Side-chain changes in a minibinder against a Planctomycetia sigma factor

A tyrosine, ringed by aromatic and aliphatic side chains from the binder, marks the binding site on the target, a sigma-70 family RNA polymerase sigma factor from Planctomycetia. All structures and outcomes described here are computed, and none has been measured.

Target sequence: MGPTCGDEQFVALVARHQLPLTAFLRTLLRAHADVDDVLQETNLVLWRKRAEYDIERPFATWACRIAQLQVLSLLKSRGQKTHVSLSEQLLEELADASRQQIEQADRRYEELRRCVQKLPASQQSLLRSRYQQNISVADLAQKHGRTPQALAMMLYRMRNLLKECVERALRVEVTG

Starting binder, 71 residues: MTKEELKEKAYYIFILLYIYADDDDEDQEEAEEIININHESDENIDEDTLLFFYLSFIFFVAVREIRRRLR

Predicted structure:
């Protein structure tokens, strides 16, 4: 067990993760009432197990594992053993994939930064207007004398170029 | 983090969300919903909002990986 977290710091971590945990649970559960119920149970378990949290590791991966176990508990209480077994395998694969993506997220962020810097300045400016200044496609199209459809296509093509650039960089790093 | 650093990180995270939504209409709608939540807070993005979008992106990618493996 690594460095521990004070009670006030832990409460803040739990509060900050309520929306991410809700998003995770919605990938696993169809009914909103079930999501709310499992989130409440997850929060209780998080508090009870707070001494086990290793502050050097991402809270999200630890919290999502606990939430996953609460989903399994809910499904088992409903007598869905055949579906629970299949759901258990899917839940384990999703939790594993989520933990892997958390570990790679900083790499994707840094590679995207590098890829964007390679774009022409006019394209970088358009991306800033759309994704940082949150100017709508319609408003940007009007400012640039284009139809909204034409601007959307330009942004789509730019995003595809960036996706290819990022994915290529990630493949090179993996093959080493 | 400063407000400028938060806005800079959010900028790249929004691009990542759209990059990995691909041409699937359901993924695009999910990415739009996530981004529309941020639209109301983009002038005053705080660390909690940034964490929400960062983790939403991660779970979005993870779900896509699982869907791809099951096919």
């Amino acid at each position: 067990m690594g460095p521990t977290c004070g009670d006030e710091q832990f409460v803040a971590l739990v509060a900050r993760h309520q929306l991410p945990l809700t998003a995770f649970l919605r990938t696993l559960l169809r009914a909103h009432a079930d999501v709310d119920d499992v989130l409440q149970e997850t929060n209780l378990v998080l508090w009870r197990k707070r001494a086990e949290y290793d502050i050097e590791r991402p809270f999200a991966t630890w919290a999502c594992r606990i939430a996953q176990l609460q989903v399994l508990s809910l499904l088992k209480s409903r007598g869905q053993k055949t579906h629970v077994s299949l759901s258990e395998q899917l839940l384990e694969e999703l939790a594993d994939a989520s933990r892997q993506q958390i570990e790679q997220a900083d790499r994707r962020y840094e590679e995207l930064r590098r890829c964007v810097q390679k774009l022409p300045a006019s394209q970088q400016s358009l991306l800033r207007s759309r994704y940082q200044q949150n100017i709508s496609v319609a408003d940007l199209a009007q400012k640039h004398g284009r139809t909204p459809q034409a601007l959307a296509m330009m942004l789509y093509r730019m995003r595809n170029l960036l996706k290819e650039c990022v994915e290529r960089a990630l493949r090179v790093e993996v093959t080493g | 983090m400063t407000k400028e650093e938060l806005k800079e990180k959010a900028y790249y995270i929004f691009i990542l969300l759209y990059i990995y939504a691909d041409d699937d209409d359901e993924d695009q709608e999910e990415a739009e919903e996530i981004i529309n939540i941020n639209h109301e807070s983009d002038e005053n993005i705080d660390e909690d909002t940034l964490l929400f979008f960062y983790l939403s992106f991660i779970f979005f990618v993870a779900v896509r990986e699982i869907r791809r493996r099951l096919r």

That tyrosine is target Tyr131. The binder's first helix covers it and the neighbouring target Leu112 and Leu127. The third helix runs from target Arg16 and His17 past Phe24 and Ala105 toward Leu90, while the second initially makes little contact.

(1) For the binder carrying p.Leu51Glu + p.Ile58Tyr, predicted association with the target is on par with the start. Position 51 leaves target His17, and Tyr58 keeps target Ile102 but gives up Gln101 and Ala105. These third-helix contacts appear forgiving, but neither change is kept.

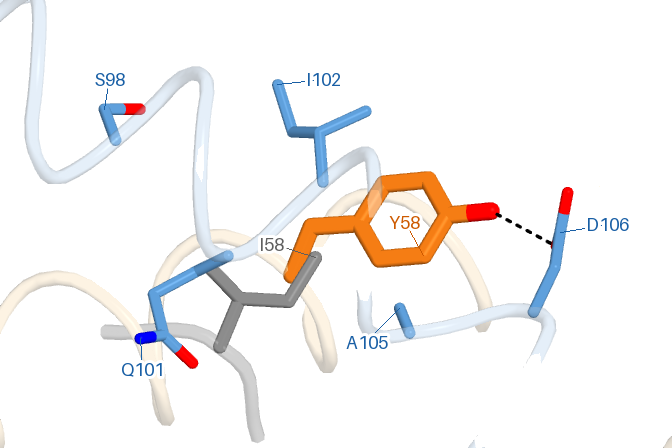
Close-up of p.Ile58Tyr, with the old side chain gray, the new one orange, and target residues including Gln101, Ile102 and Ala105 blue. The close-ups each come from a single predicted structure, whose polar contacts are dashed; a bond that most other predictions lack is treated as absent in the text.

(2) The p.Glu8Tyr + p.Asp22Lys variant is assessed next, and its predicted binding is far weaker than that of the start. Tyrosine cannot reproduce the salt bridge from Glu8 to target Arg128, and Lys22 reverses a loop charge that had no stable partner. The complex cannot be modelled reliably, so either change may be responsible.

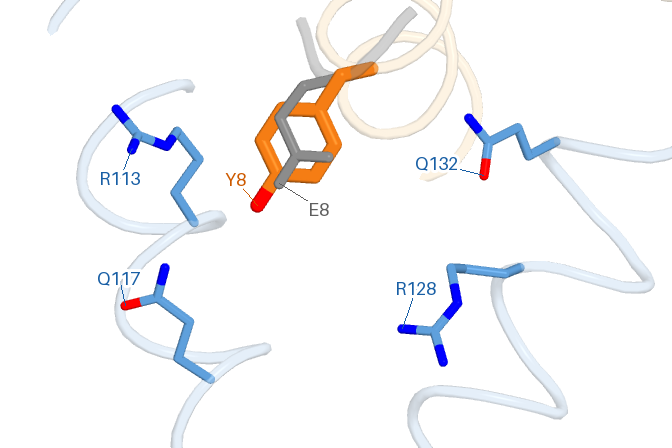
The p.Glu8Tyr change beside target Arg113, Arg128 and Gln132.

(3) Against the start, p.Ile15Pro + p.Leu16Phe loses heavily on predicted affinity. Ile15 originally rests on target Leu112 and Tyr131, and Leu16 on Arg108 and Leu112. The variant has no dependable placement. Proline probably disrupts the first helix, although the bulkier phenylalanine could also contribute.

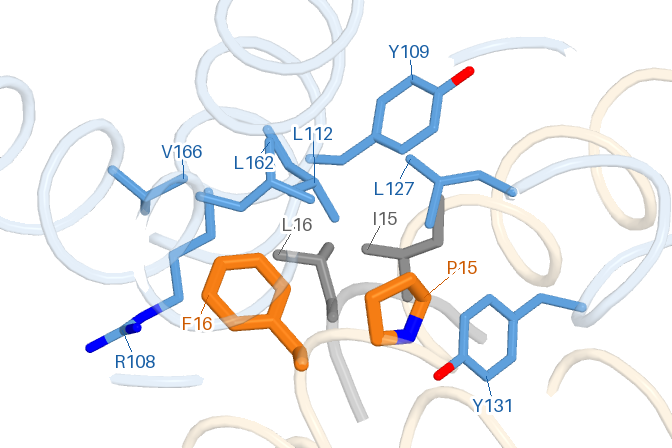
The p.Ile15Pro + p.Leu16Phe changes among target Arg108, Leu112 and Tyr131.

(4) Once p.Glu30Gln + p.Ala62Phe is introduced, the modelled interaction strengthens. In the second helix, Gln30 hydrogen-bonds to the backbone of target Arg26, where glutamate had no lasting contact, and binder Glu26 gains a salt bridge to target Arg30. In the third, Phe62 retains target Ala97 and exchanges Ser98 for Leu94 and Gln101. Either the amide's hydrogen-bond donor or the larger nonpolar surface could help. This becomes the best design so far.

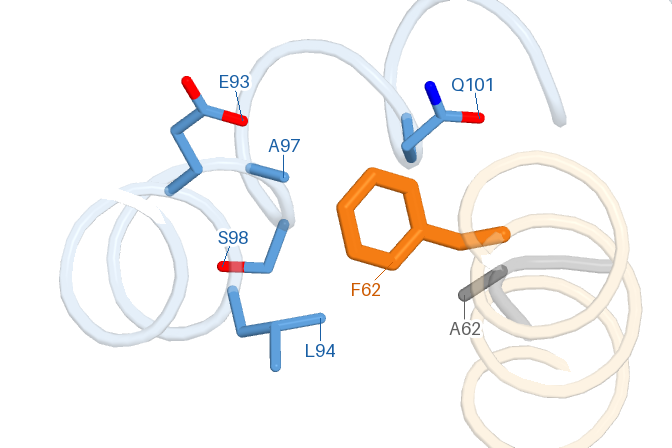
The p.Ala62Phe change beside target Leu94, Ala97 and Gln101.

(5) Bearing p.Glu26Asp + p.Phe52Met, the binder is predicted to bind less strongly than the best design so far. The shorter Asp26 loses target Arg30. Phe52 had nestled among target His17, Pro20, Leu21, Ala60 and Cys64, whereas flexible Met52 holds none of them, and the binder shifts. Both the acid's reach and the ring's shape may matter.

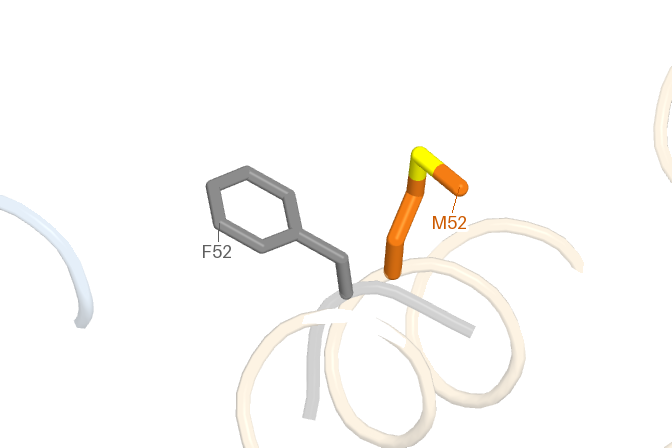
The p.Phe52Met change, with the old binder overlaid on the new pose and no target residue close enough to draw.

(6) With p.Ile58Val, predicted association is on par with the best design so far. Valine stays against target Gln101 and Ile102 but no longer reaches Ala105, suggesting that isoleucine's extra carbon adds little. The variant is not adopted.

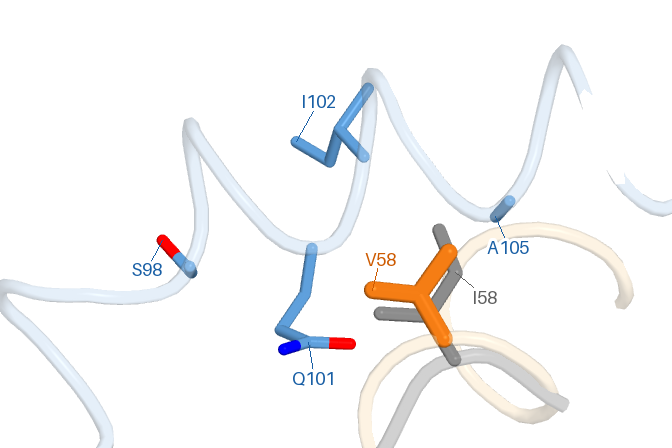
The p.Ile58Val change near target Gln101, Ile102 and Ala105.

(7) For p.Glu8Trp + p.Phe59His, computed binding is weaker than that of the best design so far. Trp8 lies against target Arg128 but cannot pair with its charge. The more polar His59 abandons the largely nonpolar seat that phenylalanine occupied at target Phe24, Leu28, Gln68 and Ser98, and the binder moves. Either loss could explain the decline.

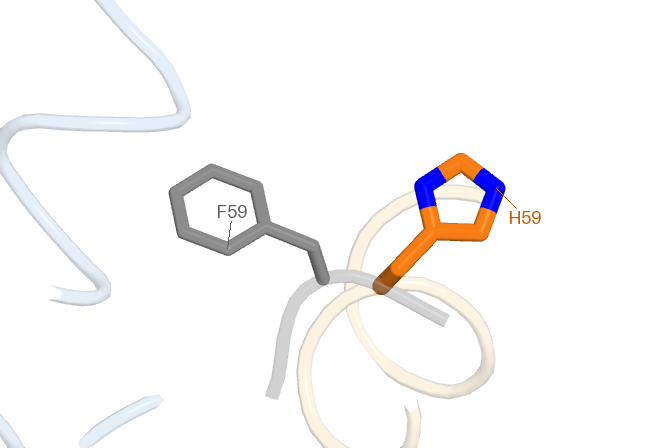
The p.Phe59His change, with the old binder superimposed on the new pose and no target residue within drawing range.

(8) Against the best design so far, p.Tyr54Ser + p.Ile58Pro loses on predicted affinity. Tyr54 had covered target Ala105 and hydrogen-bonded to Asp106, and the small serine does neither. Pro58 still meets target Gln101 and Ile102 but may strain the third helix.

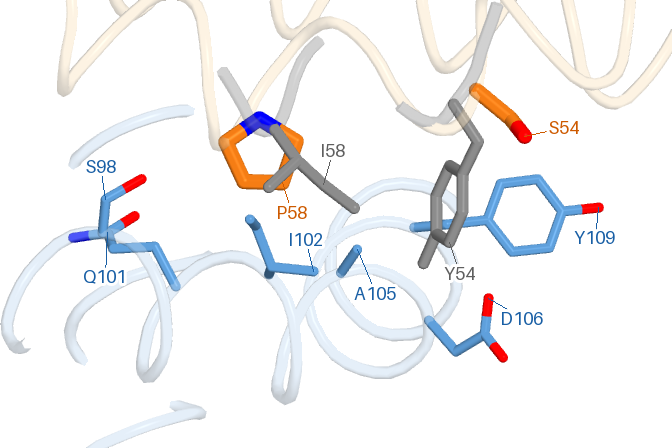
The p.Tyr54Ser + p.Ile58Pro changes facing target Gln101, Ile102, Ala105 and Asp106.

(9) Once p.Ile37Met is introduced, the modelled interaction persists at about the same strength. In the second helix, methionine keeps target Ala23 and lets go of Thr22. Either hydrophobic side chain seems adequate, and isoleucine stays.

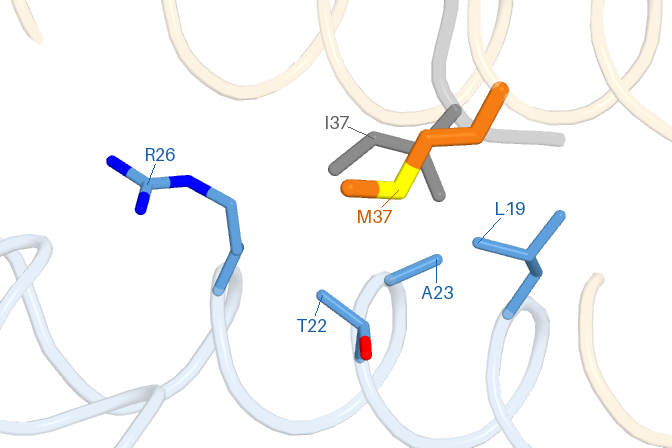
The p.Ile37Met change beside target Thr22 and Ala23.

(10) Bearing p.Gln30Asn, the binder is expected to bind less strongly. Asn30 touches target Leu19 instead of hydrogen-bonding to the Arg26 backbone, and binder Glu26 and Asp27 lose their salt bridges to target Arg30. An amide one carbon shorter apparently cannot hold this part of the second helix in place.

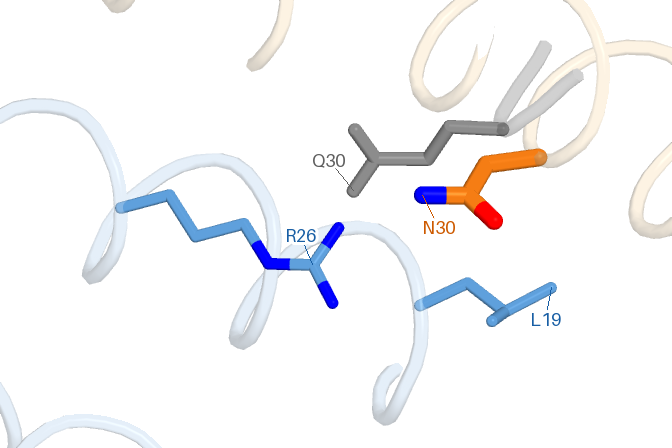
The p.Gln30Asn change near target Leu19 and Arg26, with the old binder overlaid on the new pose.

(11) For the binder carrying p.Tyr18Met + p.Ile58Val, predicted association is favored over the best design so far. Met18 preserves tyrosine's packing against target Tyr131 and Arg159 but drops its hydrogen bond to Arg130, while Val58 retains only target Gln101. Because valine alone was neutral in variant 6, methionine probably supplies the gain, although the contacts do not show why. Both changes are carried forward.

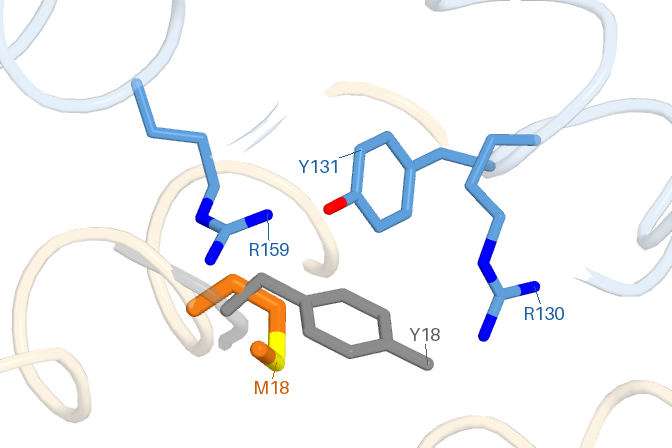
The p.Tyr18Met change beside target Arg130, Tyr131 and Arg159.

(12) The p.Asp42Leu variant is assessed here, and its predicted binding is far stronger than that of the best design so far. Neither side chain at this second-helix position stably touches the target. Nearby, however, binder Ser41, Asn44 and Asp46 gain contacts with target Pro20, Arg16 and His17, respectively, while binder Asp22 and Asp23 lose salt bridges. Leucine may act indirectly by settling the helix end and the following loop. It is retained.

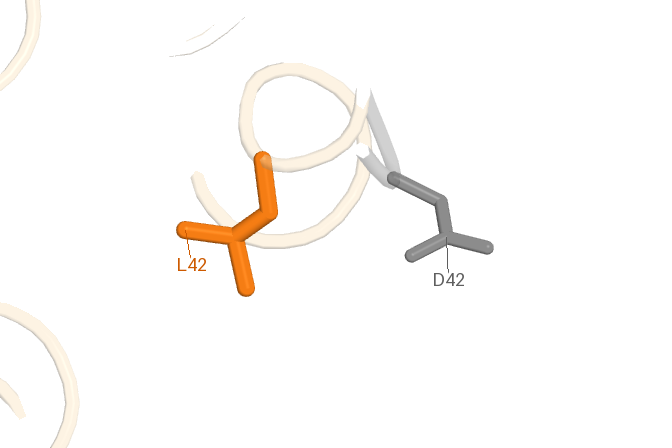
The p.Asp42Leu change, with the old binder laid over the new pose and no target residue near enough to show.

(13) Against the best design so far, p.Ile15Met + p.Leu70Pro ties on predicted affinity. Met15 keeps target Leu112, Leu127 and Tyr131 and adds Val116, while Pro70 loses target Leu86. Proline may be tolerable so near the chain end, or the effects may cancel. Neither is kept.

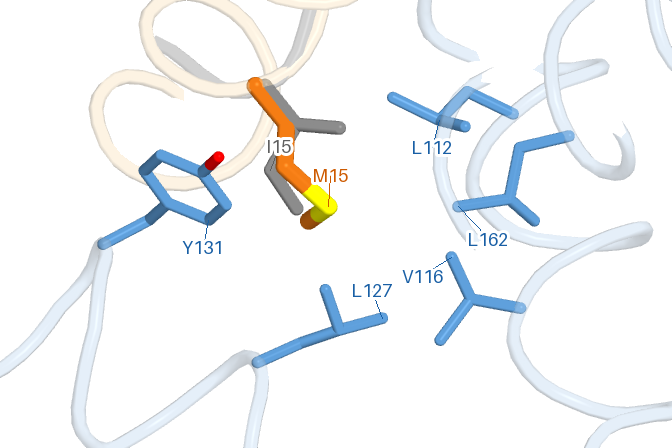
The p.Ile15Met change among target Leu112, Val116, Leu127 and Tyr131.

(14) Once p.Asp23Leu + p.Glu33Tyr is introduced, the modelled interaction weakens sharply. Loop residue Asp23 only grazed target Tyr156, and leucine finds no stable partner. Tyr33 still leans on target Arg26 but forfeits glutamate's salt bridge to it and hydrogen bond to target His32. Those polar losses are a plausible cause, though the changes are not tested separately.

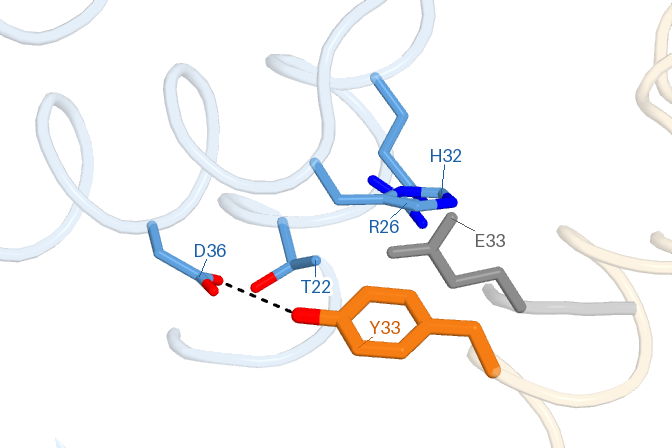
The p.Glu33Tyr change beside target Arg26 and His32.

(15) Bearing p.Tyr12Thr + p.Asp46Ser, the binder is predicted to bind with roughly unchanged strength. Thr12 keeps target Tyr109 and Leu112 but falls short of Arg113 and Val116. Ser46 merely brushes target Arg16 and His17, where aspartate made a salt bridge and a hydrogen bond. The contacts do not explain why this costs so little, and the variant is set aside.

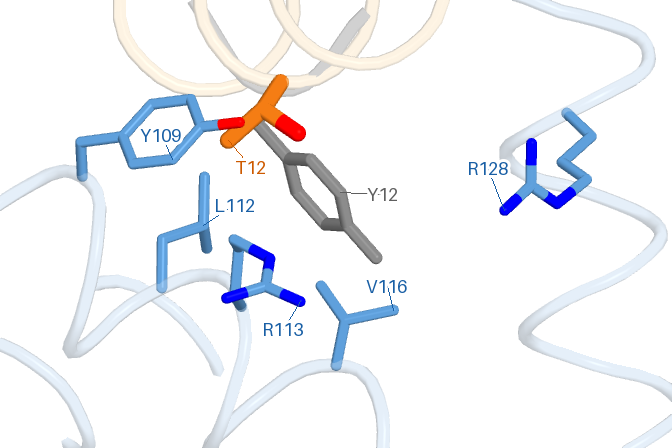
The p.Tyr12Thr change near target Tyr109, Leu112, Arg113 and Val116.

(16) With p.Tyr11Trp + p.Asp27Tyr, predicted association is on par with the best design so far. Trp11 covers target Leu127, Arg128, Tyr131 and Gln132 just as tyrosine did, suggesting room for either ring. Binder position 27 has no persistent contact before or after. Neither change is adopted.

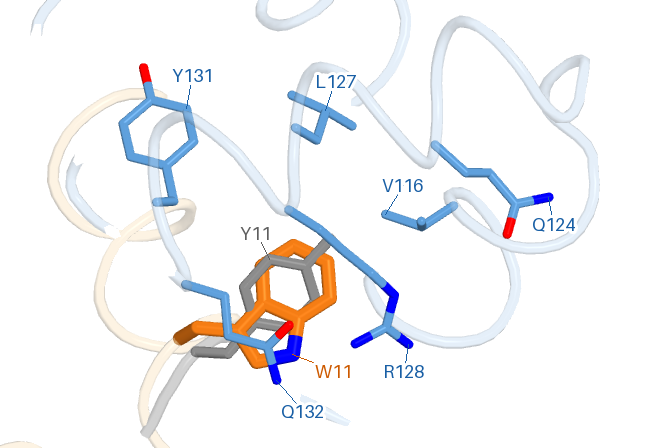
The p.Tyr11Trp change against target Leu127, Arg128, Tyr131 and Gln132.

(17) For p.Asn38Leu + p.Glu40Lys, computed binding is about level with that of the best design so far. Leu38 settles onto target Ala23, which asparagine only skimmed. Position 40 touches target Leu19 with either charge, so its aliphatic stem may be what matters. These changes are not retained.

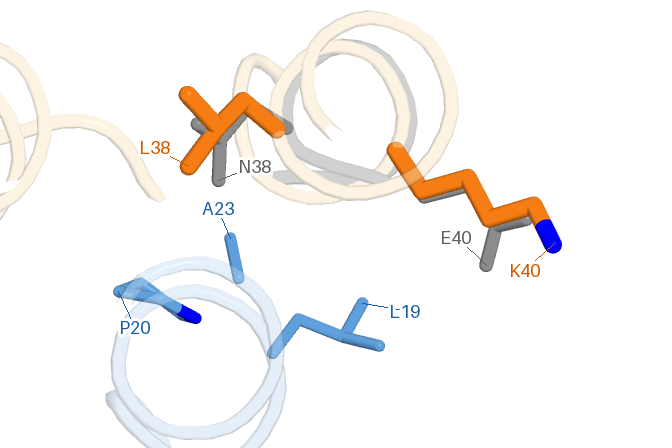
The p.Asn38Leu + p.Glu40Lys changes beside target Leu19, Pro20 and Ala23.

The best design overall is variant 12, which carries p.Tyr18Met + p.Glu30Gln + p.Asp42Leu + p.Ile58Val + p.Ala62Phe. It is predicted to bind far more strongly than the start, through a confidently modelled interface.

Final sequence: MTKEELKEKAYYIFILLMIYADDDDEDQEQAEEIININHESLENIDEDTLLFFYLSFVFFVFVREIRRRLR

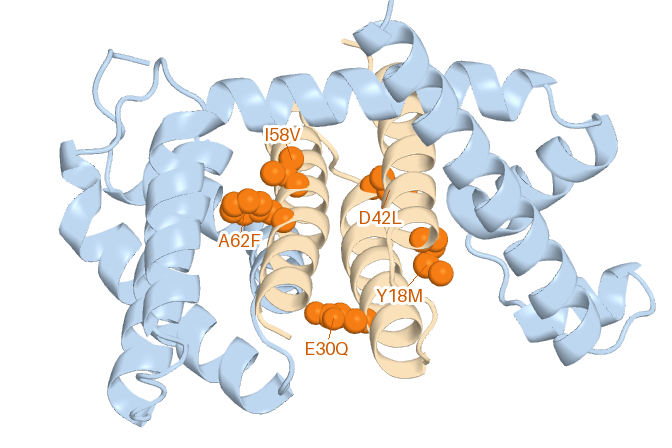
The whole final complex, with the target pale blue, the binder pale orange, and side chains that differ from the start as orange spheres.

The predictions favor a binder that engages this target with all three helices. The first covers the patch around target Tyr131 and Leu112 with an aromatic ring at 11, aliphatic side chains at 15, 16 and 19, and methionine at 18, while Glu8 pairs with target Arg128. The second offers polar side chains long enough to reach target Arg26, Arg30 and His32, namely glutamine at 30 and probably glutamates at 26 and 33. Leucine is strongly preferred to aspartate at 42, despite making no lasting contact. The third seats aromatic rings at 52, 54, 59 and 62, although the evidence for each comes from paired changes, and accepts valine or isoleucine at 58.

The predictions disfavor shortening Gln30. On the evidence of paired changes, they also argue against prolines within the contact helices, replacing the salt-bridging glutamates, and exchanging the rings at binder positions 52, 54 and 59 for smaller or more polar side chains.